A tyrosine gives this site its character: it sits in a loop of the target, and three different binder residues rest against it. The target is the DUF7668 domain-containing protein, from bacteria, and the binder is a nanobody of 124 residues. Every structure and every change in binding described here is computed, not measured in the lab.

Target sequence: MQRPSLDAAEADIIAFARAWVRFAAQHGLDEALGLIDRRDSDPPWSEAFVRAMSDDHFGDCQTCVITDPDAFSDLGVFAYRYNDDSGFAVDHDLAMNHQRSDFTAQFVFSKTPHGYAIYLEDIHVL

Starting nanobody: QVQLQESGGGLVQAGGSLRLSCAASGRLSSGSAMGWFRQAPGKEREFVATVRLRDGRSVYADFVKGRFTLSRDNAKNMVYLQMNSLKPEDTAVYYCGAREGPFLSIRPRGYAYWGQGTQVTVSS

In silico complex, binder last:
Amino acid sequence: MQRPSLDAAEADIIAFARAWVRFAAQHGLDEALGLIDRRDSDPPWSEAFVRAMSDDHFGDCQTCVITDPDAFSDLGVFAYRYNDDSGFAVDHDLAMNHQRSDFTAQFVFSKTPHGYAIYLEDIHVL
Amino acid sequence: QVQLQESGGGLVQAGGSLRLSCAASGRLSSGSAMGWFRQAPGKEREFVATVRLRDGRSVYADFVKGRFTLSRDNAKNMVYLQMNSLKPEDTAVYYCGAREGPFLSIRPRGYAYWGQGTQVTVSS
Repeated sequence: MQRPSLDAAEADIIAFARAWVRFAAQHGLDEALGLIDRRDSDPPWSEAFVRAMSDDHFGDCQTCVITDPDAFSDLGVFAYRYNDDSGFAVDHDLAMNHQRSDFTAQFVFSKTPHGYAIYLEDIHVL
Repeated sequence: QVQLQESGGGLVQAGGSLRLSCAASGRLSSGSAMGWFRQAPGKEREFVATVRLRDGRSVYADFVKGRFTLSRDNAKNMVYLQMNSLKPEDTAVYYCGAREGPFLSIRPRGYAYWGQGTQVTVSS
């Protein structure tokens, strides 16, 4: 999965986030996390960690996992530029356990001299 | 747990300026965000600007960039929206929203706490 270049259009940044969510649904979150970056301040992201959040939301759920976003036509995806031109945030609404959910993943695309550093900023329920 | 109160709205002629204030009572963590939204009659609540309180990282809607400036005073739990070069289409009720946690949202549903709103009316 190829990272967008620093001169990529906003649509390409959105496409990366969607492709990442699709990859996570198809190959598992732990494999998908290997495709992006981590900061020391990040939550201890893992399949177990996200499943625990999902279990709290849905109650007891053995198969509460990220669902392929292509199975749904209306999941929200939004990109927005930081005012200081340091990068973008992308919100990608999630389907979980084969159904729509209130979960949203937020990615941060931070400019570096070598391209974008890409972090999973949060997975959160409203 | 957190209550928000907007002030500073009013009537102003086109080209004029207003400064909106939002006071948060209660404790928001330094990792929280506060933002401004607006709603004209018959329309959905529309994103204006948001800021993360810890470091000032911010996002502005394209239609207000260059005319509006968001600032914060963390010691007072205040955010401000300086609105310059106001146009009749800026007429709306302006709402302050807040959320706990670090991500900045441009969507109203991303905010857990809301003020009552303050009316801004820009006459031509």

That tyrosine is the target's Y82, and the binder's R57, V59 and L104 pack on it. Acids surround much of the rest of the site. In the starting model, the binder's R52 forms a salt bridge with the target's E121, and R107 forms one with D93. F103 packs on the target's Q106, D122 and H124, while I106 packs on Y80. Residues 52 to 59 named here belong to CDR2, and residues 99 to 111 to CDR3. This nanobody is the first baseline, and each mutant below is compared with the best design so far.

What happens if F103 in CDR3 becomes a smaller, polar asparagine while G110, near the loop's end, becomes leucine: F103N/G110L? Predicted binding is essentially unchanged, so the baseline stays. F103 loses its packing on the target's D122 and H124, but N103 keeps Q106 and gains a hydrogen bond to Y82. L110 now packs on L126, which G110 only grazed. The lost aromatic surface is probably offset by these new contacts.

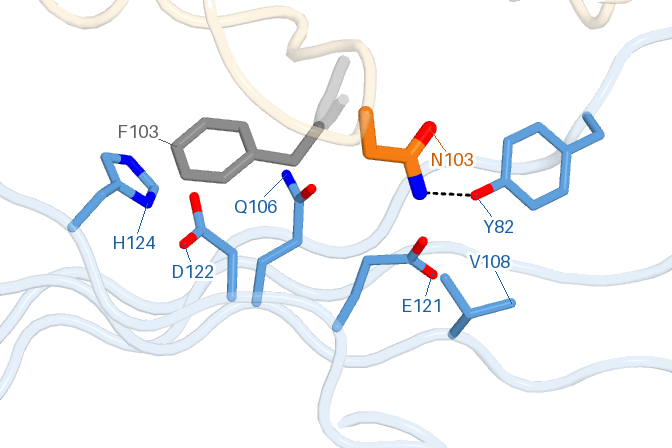
Close-up of F103N, with the old side chain gray, the new one orange and target residues including Y82, Q106 and D122 blue. Dashes in these pictures mark polar contacts in a single prediction; the text counts only contacts that most of the models share.

Could tyrosine replace the arginine beside Y82 in CDR2, together with asparagine at position 110: R57Y/G110N? This mutant is predicted to bind much more weakly, and the baseline stays. R57 packs on the target's Y82 and hydrogen-bonds to S86, whereas G110 has little contact to lose. The model gives no dependable placement for the mutant, so the contacts don't show which mutation is responsible.

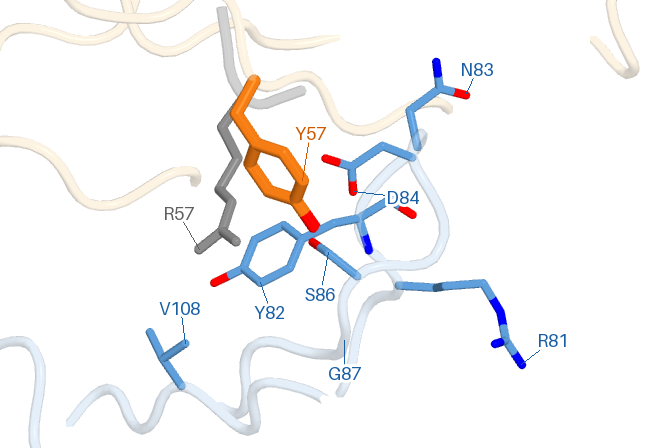
Close-up of R57Y laid onto the earlier design's pose, near the target's Y82 and S86.

How does CDR3 fare with R107 turned into phenylalanine and Y111 into isoleucine, R107F/Y111I? The pair is predicted to diminish binding severely, and neither mutation is kept. R107 packs on the target's F78, pairs with D93 and hydrogen-bonds to T104; Y111 has no lasting contact. Phenylalanine cannot supply a positive charge for D93, a likely part of the problem, though the mutations are not tested apart and the new pose is unreliable.

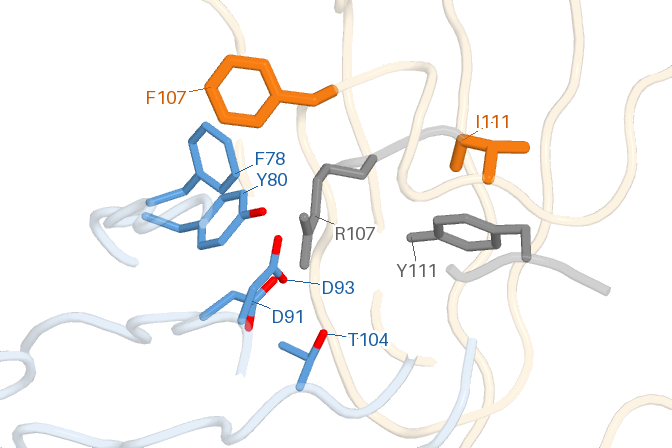
Close-up of R107F/Y111I, with the target's F78, D93 and T104.

L104, also in CDR3, lies against Y82. Would a long, charged side chain do there, as in L104R? It is expected to hurt binding badly, so leucine remains. L104 packs on the target's Y82 while its backbone hydrogen-bonds to Y80 and Q106. The mutant has no trustworthy pose, but swapping a greasy side chain for a charged one probably spoils the packing on Y82.

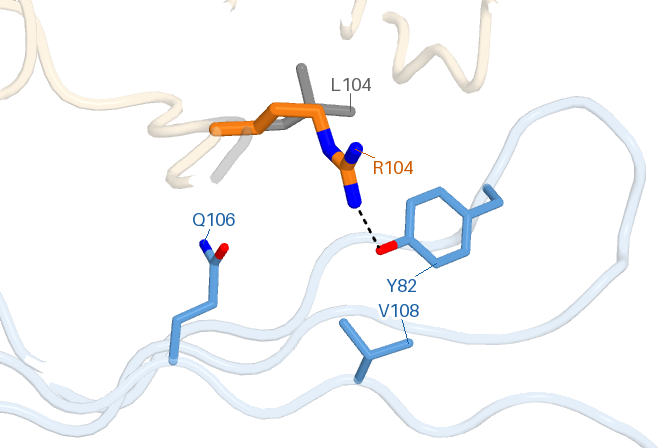
Close-up of L104R, with the target's Y82, Q106 and V108.

With D122 so close to F103, is a positive charge useful there, alongside a polar residue at 105: F103R/S105N? Predicted binding is about the same, and the baseline is kept. R103 forms a salt bridge with the target's D122, and both new side chains hydrogen-bond to the backbone of L126. The packing of F103 on H124 is gone, however. The added charge pairing may do no more than repay the lost aromatic contact.

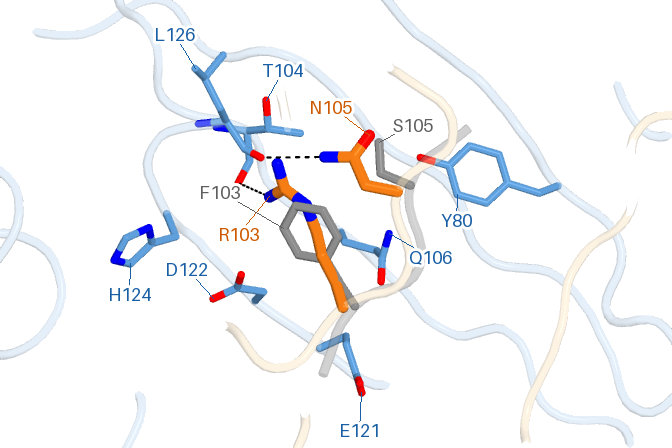
Close-up of F103R/S105N, with the target's D122, H124 and L126.

Now take two neighbors in CDR3, giving I106 a flexible methionine and R107 a small serine: is I106M/R107S tolerated? Binding is predicted to fall sharply, and the baseline stands. I106 packs on the target's Y80, and R107 reaches F78, D93 and T104. Serine is short and uncharged, so losing the charge pair with D93 is a plausible cause. Still, no clear pose emerges, and methionine's share is unknown.

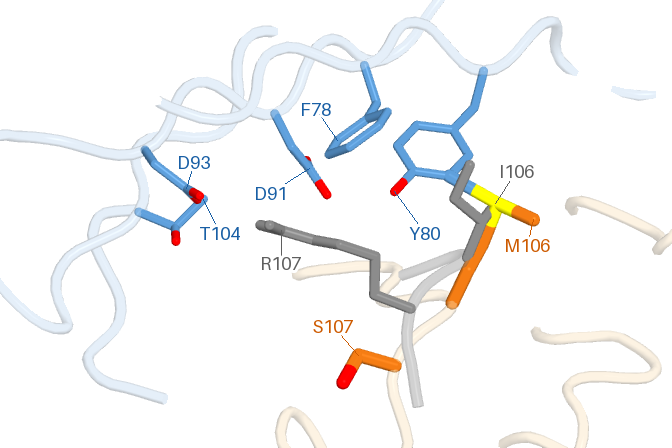
Close-up of I106M/R107S, with the target's F78, Y80 and D93.

What if I106 instead becomes an acid, in the single mutation I106E? This mutant is predicted to bind more tightly, and E106 is carried into the new baseline. The side chain still packs on the target's Y80. Around it, F103 shifts to Y80, A89 and V90 and leaves H124, while L104 loses its backbone hydrogen bonds to Y80 and Q106. Such a mixed exchange does not plainly explain the gain.

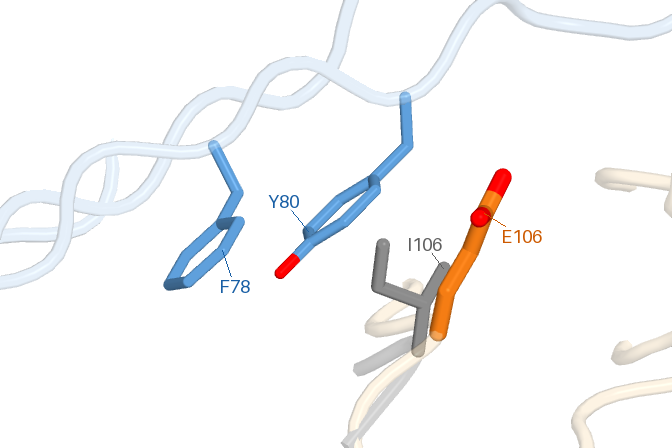
Close-up of I106E, with the target's F78 and Y80.

From this baseline, can F103 shrink to valine while E106 becomes an aromatic tyrosine, F103V/E106Y? Predicted binding is greatly reduced, and both mutations are dropped. F103 had been packing on the target's Y80, A89, V90, D91 and Q106, with E106 on Y80. Valine offers less surface and no ring, which may matter, but the mutant's pose is unclear and the pair cannot be separated.

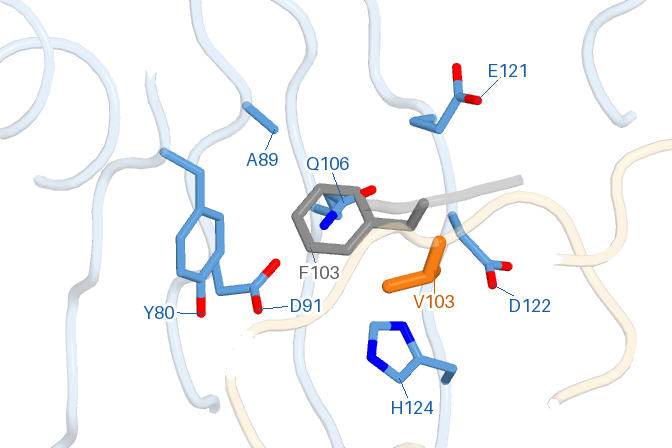
Close-up of F103V, with the target's Y80, A89 and Q106.

Suppose S58 in CDR2 gains a methyl group as threonine, and position 106 returns to isoleucine: S58T/E106I? The mutant is predicted to bind far more weakly, so S58 and E106 stay. T58 keeps the backbone-to-backbone hydrogen bond with the target's N83, and I106 still packs on Y80. Nearby, P102 loses E121, and F103 moves from Y80 and A89 to H124 and L126. Undoing the helpful I106E probably accounts for some of the drop; the effect of S58T alone is unknown.

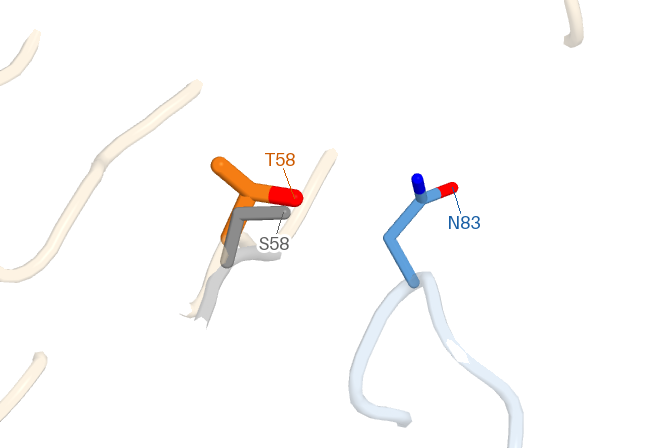
Close-up of S58T, with the target's N83.

Is a larger aromatic better at position 103, as in F103W? This one is predicted to diminish binding, and F103 remains. W103 packs on the target's Q106, D122, H124 and L126 and hydrogen-bonds to D122 and H124, but it gives up Y80, A89, V90 and D91. R99 also loses its hydrogen bond to H124. Tryptophan's bulk may be what pushes it out of the former position.

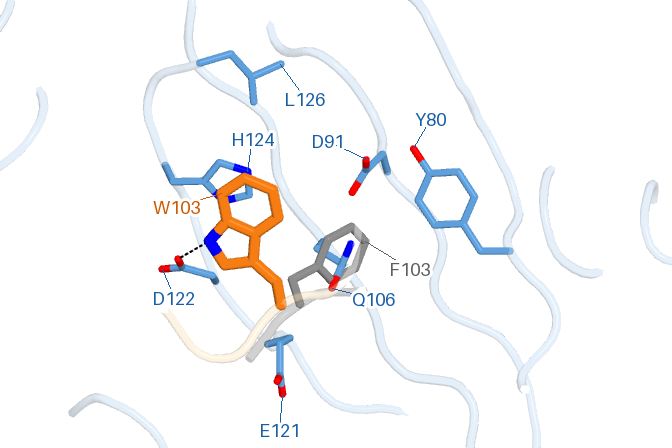
Close-up of F103W, with the target's Y80, D91, D122 and H124.

P102 in CDR3 touches the acidic E121. Does an arginine there, P102R, make more of that acid? It is expected to hurt binding strongly, and the proline is retained. R102 does form a salt bridge with the target's E121 and a hydrogen bond to its backbone, yet it also lies near R39, another positive residue of the target. Repulsion between the two may contribute, though the contacts alone don't account for so large a loss.

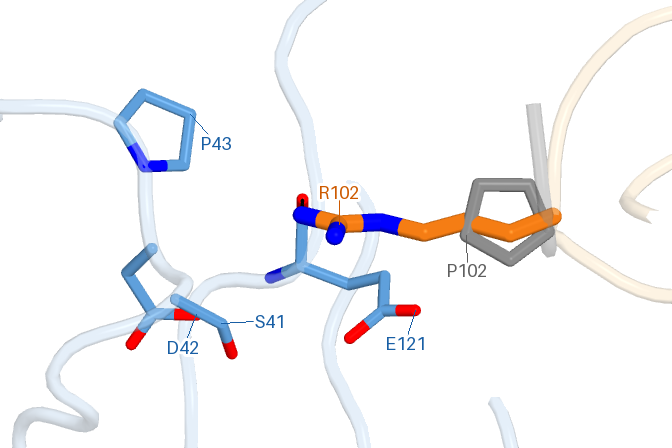
Close-up of P102R, with the target's E121, D42 and S41.

What about moving the bulk along the end of CDR3, with R109 cut to glycine and G110 built up to tyrosine: R109G/G110Y? Predicted binding is reduced, and the baseline holds. Y110 packs on the target's D91, T104, H124 and L126 and hydrogen-bonds to D91 and T104. Against that, G109 hardly meets L126, R99 loses H124 and P102 loses E121. These losses perhaps outweigh the tyrosine's gains.

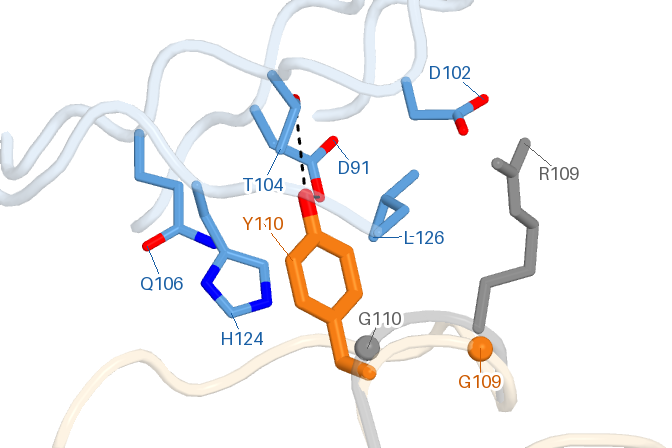
Close-up of R109G/G110Y, with the target's D91, T104, H124 and L126.

Can CDR3 spare two of its arginines, one becoming an acid and the other leucine, in R99D/R107L? The model predicts a severe loss of binding, and both arginines stay. In the baseline, R99 hydrogen-bonds to the target's H124, and R107 packs on F78, hydrogen-bonds to Y80 and pairs with D91 and D93. Removing positive charge beside these acids is a likely cause, although the mutant's pose is uncertain and the mutations come together.

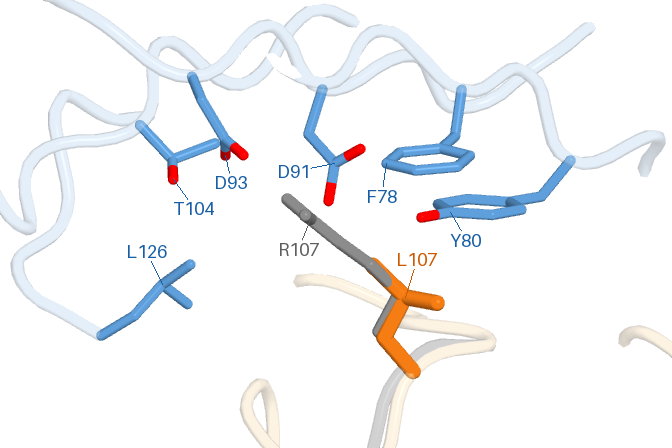
Close-up of R107L laid onto the earlier design's pose, near the target's F78, D91 and D93.

And a mutation away from the contacts, L28I in CDR1? Predicted binding is unchanged, so the baseline keeps L28. Neither side chain has a lasting contact with the target, and the two are alike in size and greasiness, so a neutral result is unsurprising.

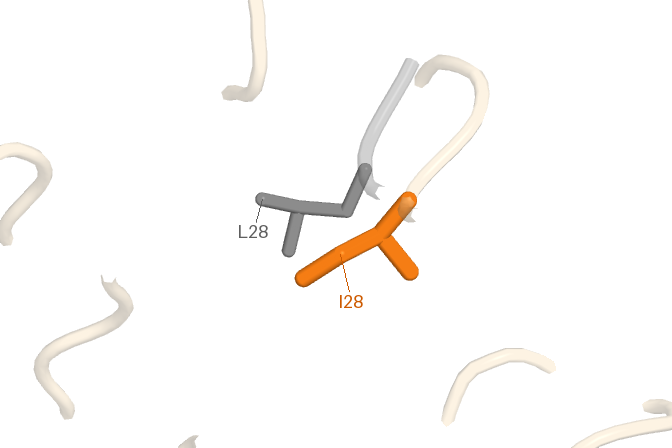
Close-up of L28I, with no target residue near enough to be drawn.

Histidine is aromatic like phenylalanine, but smaller and polar. How does it do at 103 when S105 becomes isoleucine, F103H/S105I? This mutant is predicted to bind much more weakly, and neither mutation is adopted. The baseline's F103 has broad packing from the target's Y80 to Q106, while S105 only brushes Y80 and D91. With no reliable pose, the contacts cannot say which mutation does the harm.

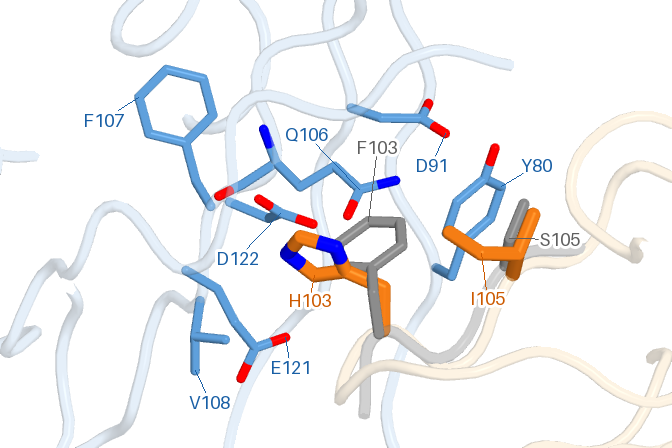
Close-up of F103H/S105I laid onto the earlier design's pose, near the target's Y80, D91 and Q106.

Does the same histidine behave differently beside another partner, with P108 turned into alanine: F103H/P108A? The pair is predicted to boost binding, and H103 and A108 both enter the new baseline. H103 packs on the target's A89 and Q106 and hydrogen-bonds to D91 and E121. S105 gains a hydrogen bond to D91, and R99 trades H124 for Q106 and a salt bridge with D122. A polar ring plausibly suits these acids, but position 108 makes no lasting contact before or after, and its share is untested.

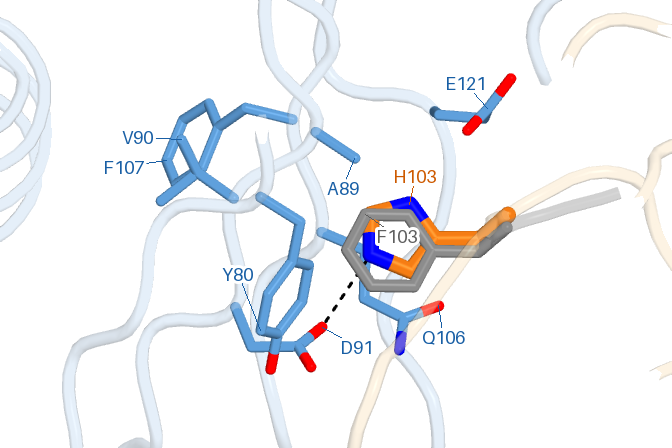
Close-up of F103H, with the target's A89, D91, Q106 and E121.

Finally, does the acid at 106 work as well one carbon shorter, as in E106D? It is predicted to bind more weakly, so E106 stays. D106 still packs on the target's Y80 and even adds a hydrogen bond to it, as does S105, but R107 loses its packing on D91. The charge is the same, so the shorter length is the likely source of the loss.

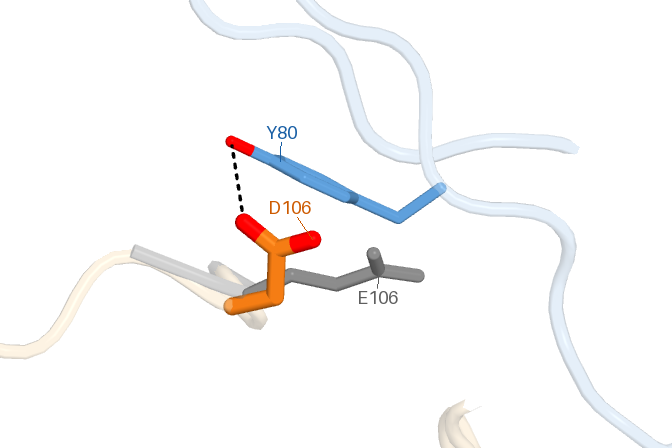
Close-up of E106D, with the target's Y80.

The best design overall is therefore the nanobody carrying F103H, I106E and P108A, and it is predicted to bind far more tightly than the starting one.

Final nanobody: QVQLQESGGGLVQAGGSLRLSCAASGRLSSGSAMGWFRQAPGKEREFVATVRLRDGRSVYADFVKGRFTLSRDNAKNMVYLQMNSLKPEDTAVYYCGAREGPHLSERARGYAYWGQGTQVTVSS

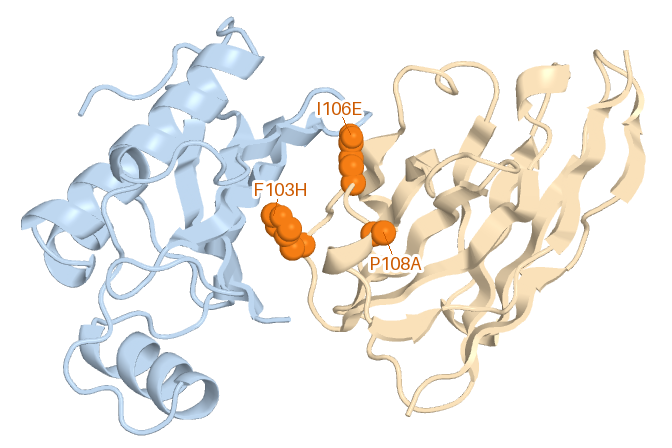
The whole final complex, with the target pale blue, the binder pale orange and the side chains that differ from the start as orange spheres.

What does this target want from a binder? The predictions favor positive charge facing its acids: R107 for D91 and D93, R52 for E121 and, in the final model, R99 for D122. Every replacement of R107 is predicted to be very costly, though always alongside another mutation. More arginine is not automatically better, as P102R shows, so the compact proline beside E121 is worth keeping.

Against Y82, the predictions favor a greasy side chain at 104 and advise against a charge there. R57 also looks worth keeping, with less certainty, since it was changed only in a pair. At 106, glutamate is preferred over both isoleucine and the shorter aspartate, for reasons the contacts leave partly open.

Position 103 depends on its surroundings. Histidine is favored with alanine at 108 but not with isoleucine at 105, and tryptophan appears too large. At the end of the loop, adding a tyrosine at 110 while removing R109 is not supported. Throughout, a longer list of contacts does not guarantee stronger predicted binding.